The target is an RNA polymerase III subunit Rpc25 domain-containing protein from Polyporales.

Target sequence: MVVFRPFPSEVILARVKSSDEDGIRLSVGFFDDIYVPLVYLPEPTAFDSKERAHFWLPGSEATSAHELLDSPLTDRMYIDAGDVVRVRVESDEFHDDEPGPPKAHEGVQQVRENRRPPYTITCSMAEQGLGPTSWWQNAGVETVEEG

Starting binder sequence: SNHRAYLAYQFYLSVARKLAARFNAAKAAGNIEGMKETLRDAREFLRLLKRLRIPQVHIKNLKRVMRYYEEDLAAAQ

Computed backbone of the complex, before any changes:
């Protein structure tokens, strides 16, 4: 049986599935529990709620979301849903998060459905050459040293 | 390292920022024809970026900026 488990520090290609204020979710087709948290986005980056996408502002010294959201639209390098991104695998985690029995909460049932997937991968775009492939024009074309 | 990518970004910015300044000035003056002319120039710039094989990120961002200009133009008419 073949199991998809990328190695730590491996660089992979994935597509942006969705984004929210907490980060970016990626897909490699049949597996989409792949996440880029805010700390692993390039600096500086902010979330544009109208576009529902994070954008990088290369060379900016802005330190707050407010300053970044005032930036000229022309300058922003968006990470959009559907983009192909190059990311480094930072970690993976198996969740043994089998919820406590529902009966433990039946009295004043405030069932917090914990839907954490059984296996998640955390990735980074925070280094030069990572992120949407279109940012770098680095086609991943074979390097000159094929030897 | 990514010197060519840096130059492409700077070229894109130099023109895109001038188009933005022209559009915003036309918008502030209520100059509908100026807004339309700036949009036409932006379309020509988009065609140039494609011919020069400028990174797709800049083509995509110019299209996004133009969408905002079209919204502003529609609201001004």
């Amino acid at each position: 049986m073949v199991v998809f488990r990328p190695f730590p520090s491996e660089v992979i290609l994935a597509r942006v599935k969705s984004s929210d204020e907490d980060g970016i979710r990626l897909s490699v087709g049949f597996f989409d529990d792949i996440y880029v948290p805010l700390v692993y986005l390039p600096e500086p980056t902010a979330f544009d709620s109208k576009e529902r996408a994070h954008f990088w502002l290369p060379g900016s010294e802005a330190t707050s979301a407010h300053e970044l959201l005032d930036s000229p639209l022309t300058d922003r390098m968006y990470i959009d849903a559907g983009d192909v991104v190059r990311v480094r695998v930072e970690s993976d985690e198996f969740h043994d998060d089998e919820p406590g029995p529902p009966k433990a909460h039946e009295g004043v049932q405030q069932v917090r459905e914990n839907r954490r997937p059984p296996y998640t991968i955390t990735c980074s775009m925070a280094e030069q050459g990572l992120g949407p492939t279109s940012w770098w024009q680095n086609a991943g074309v074979e390097t000159v040293e094929e030897g | 390292s990514n010197h060519r990518a840096y130059l492409a970004y700077q070229f894109y910015l130099s023109v895109a920022r001038k188009l933005a300044a022209r559009f915003n000035a036309a918008k502030a003056a209520g100059n509908i024809e100026g807004m339309k002319e700036t949009l036409r120039d932006a379309r020509e710039f988009l065609r140039l970026l494609k011919r020069l094989r400028i990174p797709q990120v800049h083509i995509k961002n110019l299209k996004r900026v133009m969408r905002y200009y079209e919204e502003d133009l529609a609201a001004a008419q």

All structures and effects on binding described here are computed, and none has been tested by experiment.

## Round 1

With the starting binder as the reference, what do I54→Q in a loop and N61→L and R64→V in helix 3 do?

Result: They are predicted to weaken binding greatly, leaving no reliable bound arrangement. Binder N61 hydrogen-bonds to the backbone of target L73, T74 and R76, while R64 forms salt bridges with target E51 and D80. Nonpolar replacements can do neither, which probably contributes.

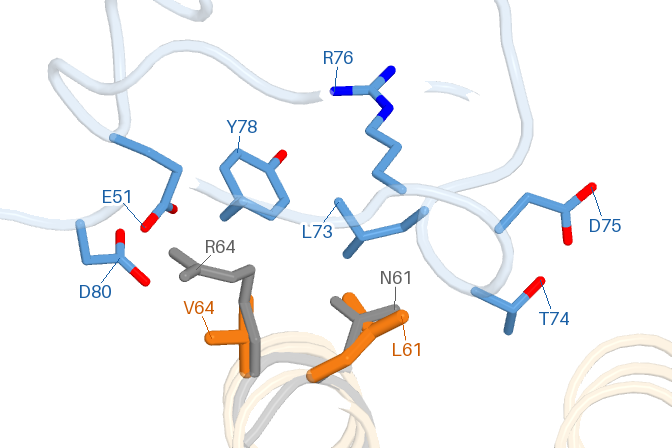
N61→L and R64→V overlaid on the reference pose near target E51, L73, T74, R76 and D80, with old side chains gray, new ones orange and target residues blue. Each close-up shows one of several predicted models, with close polar atoms joined by dashes; the discussion ignores those that don't recur across predictions.

## Round 2

What if the binder takes R17→H in helix 1, with V57→S and N61→I in helix 3?

Result: Much worse binding is predicted, with no dependable placement. Likely costs include R17's salt bridge to target D75, V57's packing against target M77, S134 and W135, and binder N61's hydrogen bonds.

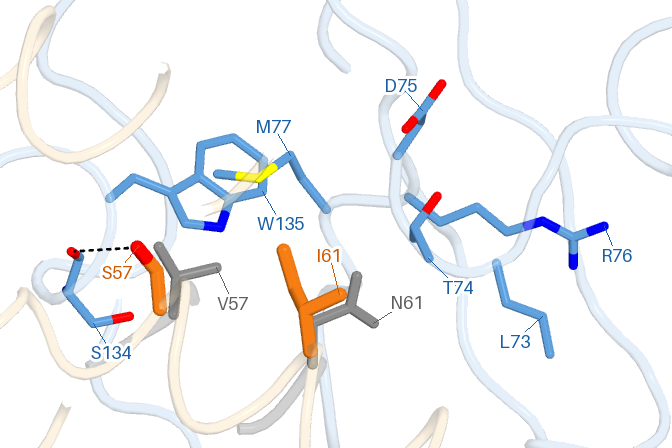
N61→I and V57→S beside target L73, T74, R76, M77 and W135.

## Round 3

How does the binder fare with I54→F in the loop and A76→M in helix 3?

Result: The pair is expected to help and becomes the reference. Where I54 only grazes target Q137, the larger aromatic F54 rests against target A139. The binder also gains contacts with target W136, N138 and G140, though K60 loses its salt bridge to target D80. Binder position 76 makes no lasting contact either way, so F54 is the likelier, but unproven, cause.

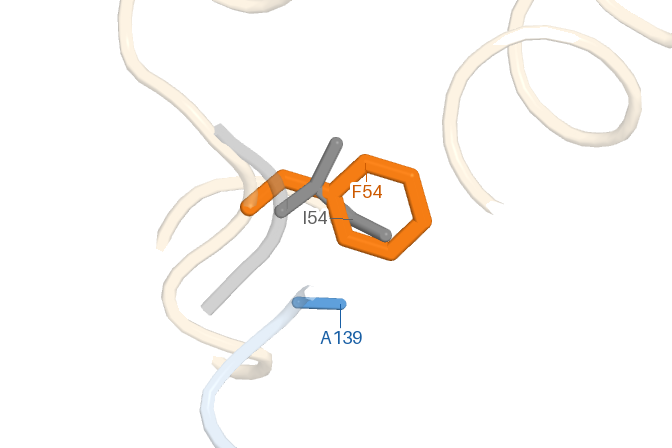
I54→F beside target A139, with the old binder overlaid on the new pose.

## Round 4

Does R53→Q in the binder's loop matter?

Result: Predicted binding is about the same, so the reference stays. Packing against target G140 disappears, but the hydrogen bond to it survives. That bond joins two backbones and needs no arginine side chain.

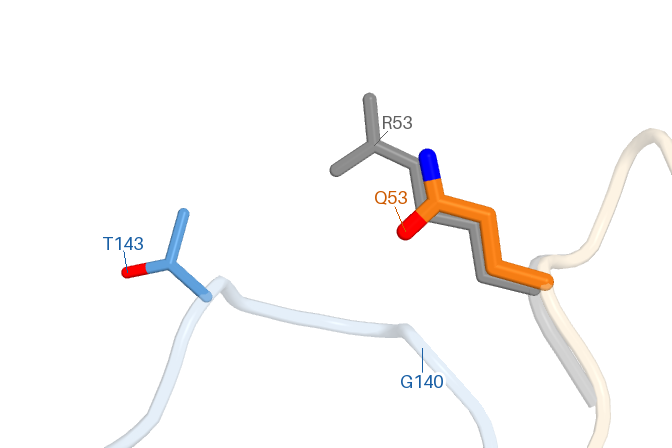
R53→Q near target G140 and T143.

## Round 5

What follows from A5→M and Y12→L in binder helix 1?

Result: The pair is computed to be highly unfavorable, and no convincing complex emerges. Methionine may be too bulky where A5 sits against target W136, and leucine lacks the hydroxyl that lets Y12 bond to the backbone of target T74.

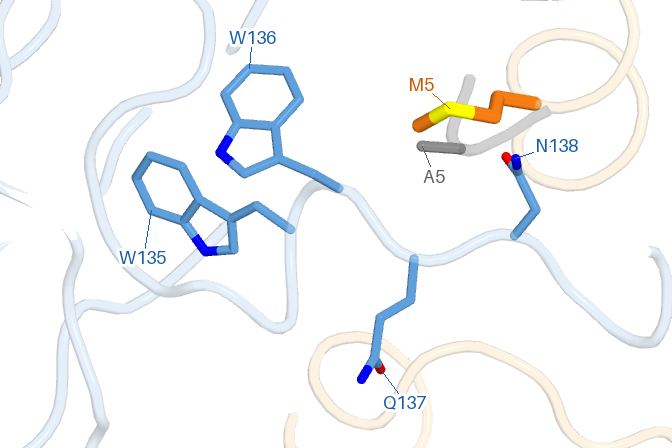
A5→M near target W135, W136, Q137 and N138.

## Round 6

What happens when Y9→R puts a positive charge in binder helix 1?

Result: This substitution is predicted to strengthen binding and joins the reference. Like tyrosine, arginine lies against target P58 and M77 and hydrogen-bonds to the backbone of target D75; binder N2 loses contact with target W136. These contacts do not explain the gain, though a positive charge may suit the acidic D75.

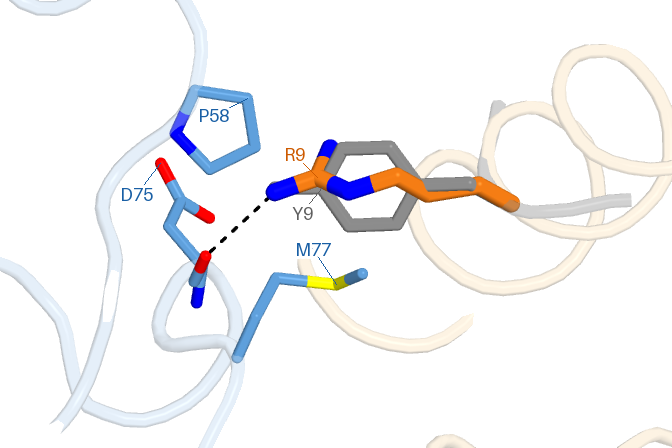
Y9→R beside target P58, D75 and M77.

## Round 7

What does R43→K do in binder helix 2?

Result: It is computed to be roughly neutral and is not kept. Both side chains are positive, and neither consistently reaches the target.

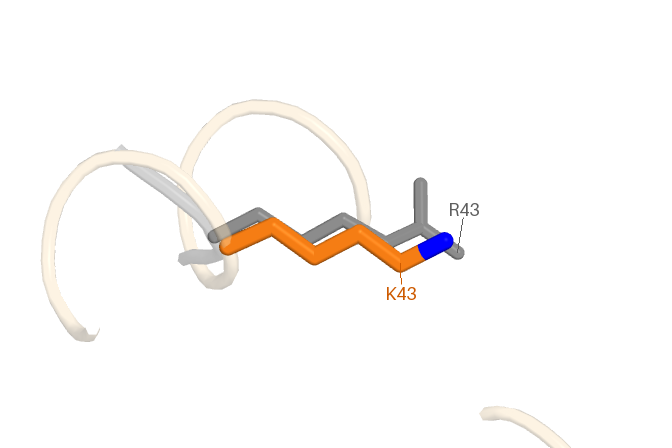
R43→K, with no target residue close enough to draw.

## Round 8

How does binder helix 1 respond to R9→P?

Result: Proline is expected to hurt badly. Position 9 loses its contacts with target P58, D75 and M77, while binder A5 and Y12 let go of target W136 and T74. Proline lacks the backbone NH that a helix relies on, so distortion may spread the damage.

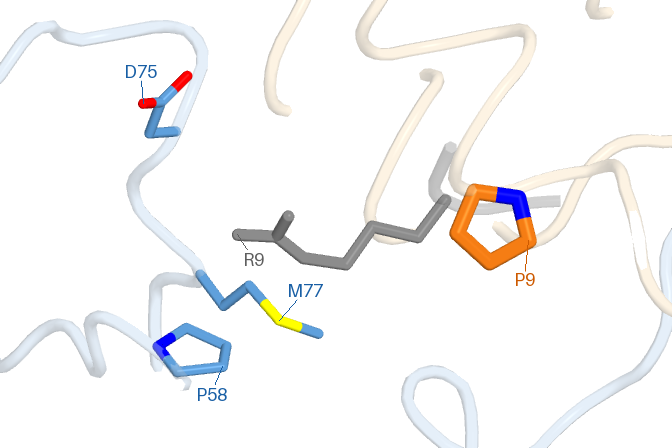
R9→P near target P58, D75 and M77.

## Round 9

What comes of the binder substitutions R4→N in helix 1, P55→I in the loop and E71→Q in helix 3?

Result: Little change in binding is predicted, and the reference stands. Binder position 4 loses its contacts, I55 packs more loosely than proline, and Q71 cannot form a salt bridge with target K50. The loop trades hydrogen bonds to target G140 for bonds to target N138 and A139, perhaps compensating.

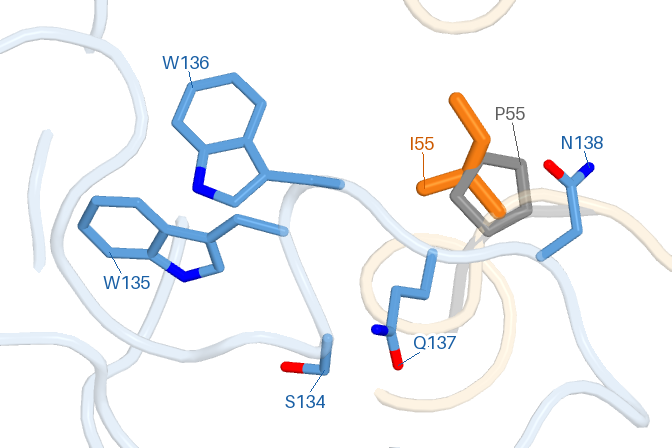
P55→I near target S134 through N138, with the old binder overlaid on the new pose.

## Round 10

Suppose R9→Y in binder helix 1 accompanies Q56→L and E70→R in helix 3: what then?

Result: This variant is predicted to bind far worse. The substituted positions show unchanged contacts, but binder R53 loses its bond to target G140, and binder P55 and V57 lose interactions with target S134. Reversing round 6 plausibly accounts for part of the drop.

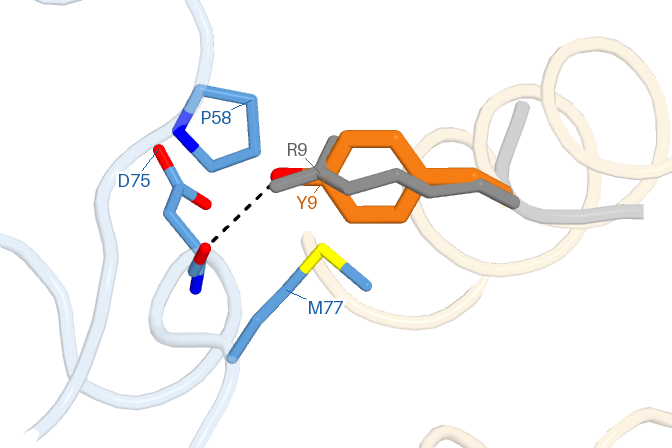
R9→Y beside target P58, D75 and M77.

## Round 11

How do A8→R in helix 1, R53→Q in the loop and E71→D in helix 3 affect the binder?

Result: They are computed to be strongly unfavorable. Binder R8 now meets target A139, while the loop loses its hold on target A139 and G140. The shorter D71 also misses target K50. Since R53→Q alone is neutral in round 4, R8 crowding the loop is one plausible explanation.

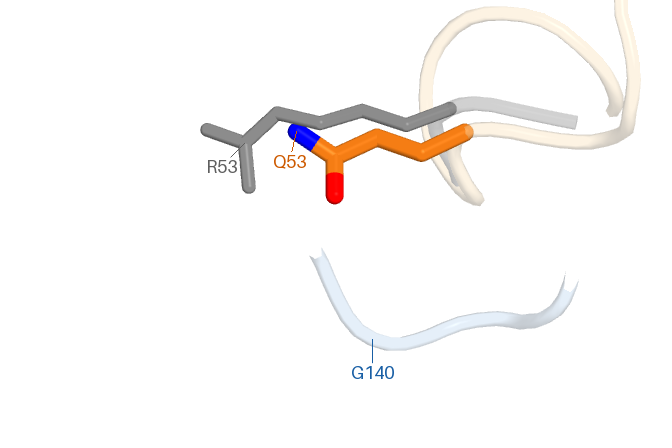
R53→Q near target G140.

## Round 12

What about R4→H and R17→Y in binder helix 1, plus H58→S in helix 3?

Result: A large weakening of binding is predicted. Y17 hydrogen-bonds to target D75 but cannot replace arginine's salt bridge, and binder R9 loses its bond to that residue's backbone. H4 only brushes target N138, and binder A5 leaves target W136, suggesting that helix 1 loosens.

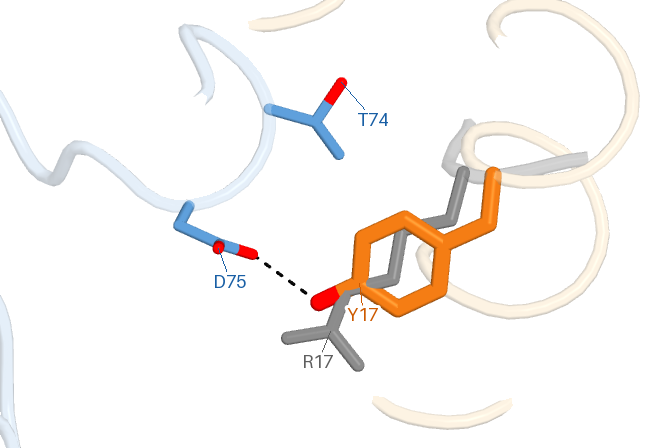
R17→Y beside target T74 and D75.

## Round 13

What is the effect of L48→R in binder helix 2 with H58→Y and V65→I in helix 3?

Result: The variant is predicted to bind better and becomes the reference. Y58 reaches target M77, which histidine does not engage, and the slightly larger I65 stays against target L73 and T74. Binder R48 makes no lasting contact. Added packing may outweigh the hydrogen bonds lost to target T74 and G140, but no single substitution can be credited.

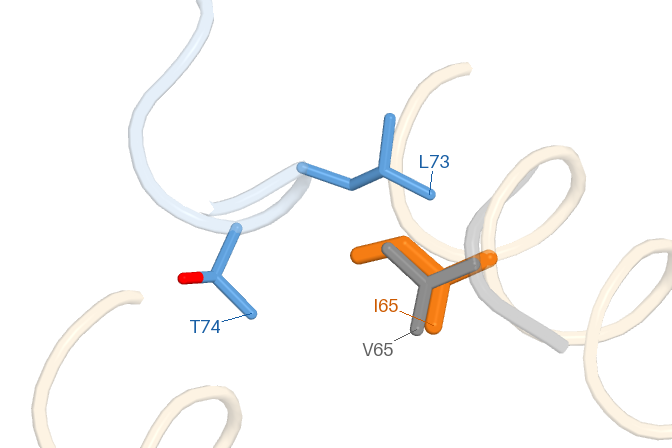
V65→I beside target L73 and T74.

## Round 14

Where do R53→M in the loop and R64→Y and E71→L in helix 3 leave the binder?

Result: They are expected to hurt severely, and no trustworthy complex forms. All remove charges, ruling out R64's salt bridges to target E51 and D80 and E71's to target K50, a likely source of the loss.

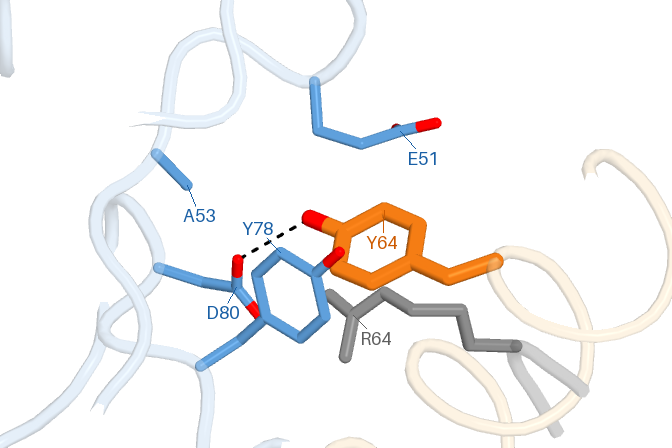
R64→Y near target E51, Y78 and D80.

## Round 15

Do R4→K in binder helix 1 and E71→M in helix 3 make a difference?

Result: Binding is expected to stay much the same, and neither is kept. K4 still lies against target N138, and binder R53 regains its backbone bond to target G140. Salt bridges to target E142 and K50 vanish, so they appear dispensable.

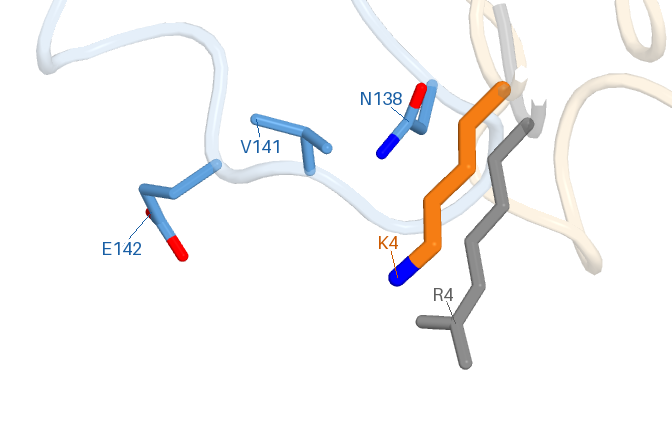
R4→K near target N138, V141 and E142.

## Round 16

What happens to the binder with L7→N in helix 1, L52→K in helix 2 and R53→F in the loop?

Result: The computed effect is negligible, so the reference holds. Binder L7 has no regular target contact, and L52 and R53 now only skim target A139 and G140, probably leaving little to lose. Binder R4 does slip off target N138.

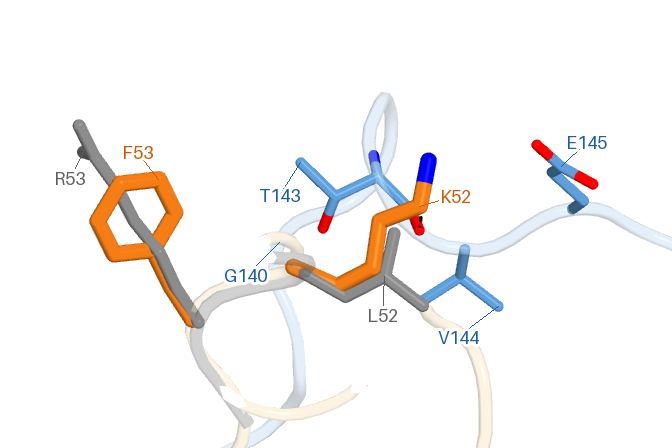
L52→K and R53→F near target G140, T143, V144 and E145.

## Round 17

How do A8→Q and Y12→M play out in binder helix 1?

Result: They are predicted to weaken binding sharply. Q8 adds hydrogen bonds to the backbone of target Q137 and A139, but M12 loses tyrosine's light contact with target T74, and binder V57 and Y58 both leave target M77. The new bonds may come at the expense of more valuable packing.

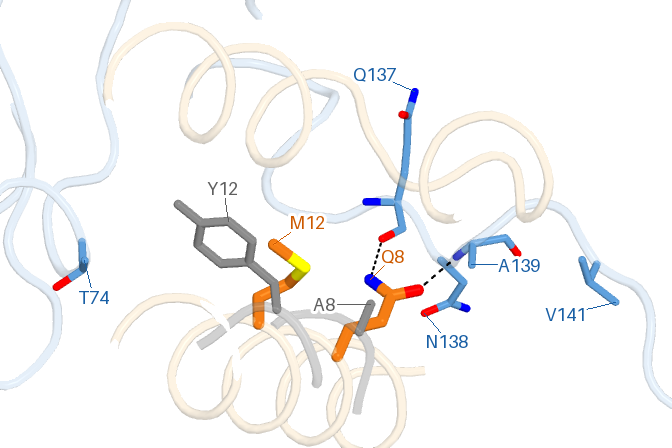
A8→Q and Y12→M near target T74, Q137, N138 and A139.

## Round 18

What does R67→Y change in binder helix 3?

Result: Predicted binding hardly moves, and the reference keeps R67. The salt bridge to target E51 is lost, perhaps cheaply because binder R64 and Y68 also engage that glutamate.

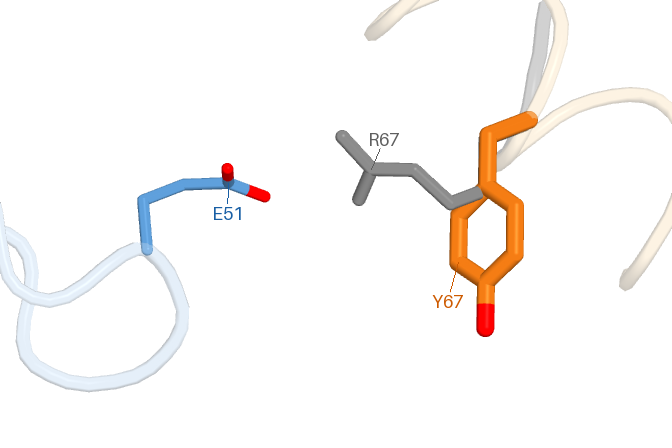
R67→Y near target E51.

## Round 19

And what of R64→S, one turn earlier in the same binder helix?

Result: It is computed to be very unfavorable, with no credible bound position. Arginine lies along target E51 and Y78 and pairs its charge with target E51 and D80. Short, neutral serine presumably cannot do either job. This isolated substitution suggests that losing R64 also matters in rounds 1 and 14.

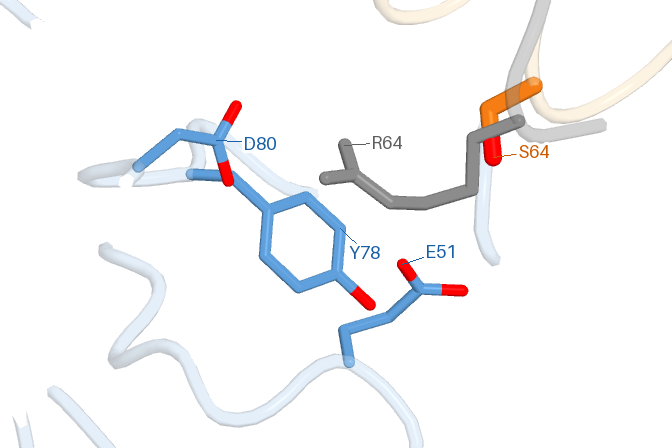
R64→S near target E51, Y78 and D80.

## What the predictions favor

The best design is the reference from round 13, predicted to bind far better than the start. It carries Y9→R, L48→R, I54→F, H58→Y, V65→I and A76→M.

Final binder sequence: SNHRAYLARQFYLSVARKLAARFNAAKAAGNIEGMKETLRDAREFLRRLKRLRFPQVYIKNLKRIMRYYEEDLAAMQ

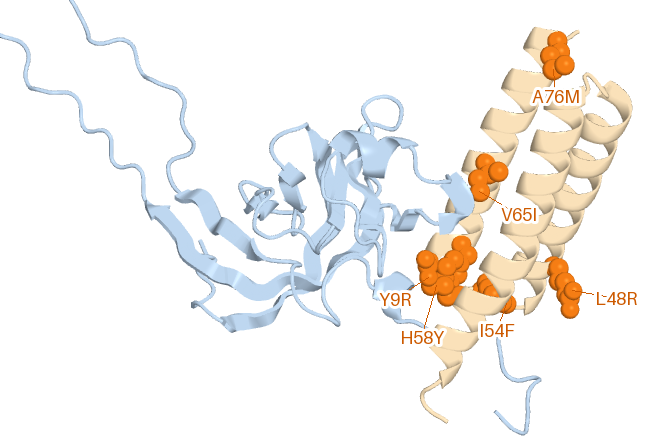
The final complex, with the target pale blue, the binder pale orange and side chains that differ from the start as orange spheres.

The predictions favor long, positive binder side chains facing the target's acidic residues: above all R64 at target E51 and D80, with R9 and R17 near target D75. Grouped substitutions suggest keeping a polar N61 for bonding to the target backbone, along with nonpolar or aromatic packing by binder V57 and Y58 on target M77, I65 on target L73 and T74, and F54 on target V141.

Binder positions 43, 53 and 67 tolerate the single substitutions tried, so not every contact is essential. The models argue against removing binder R64 or placing proline at position 9 and, less certainly, against nonpolar residues at 61 or enlarging A5 and A8.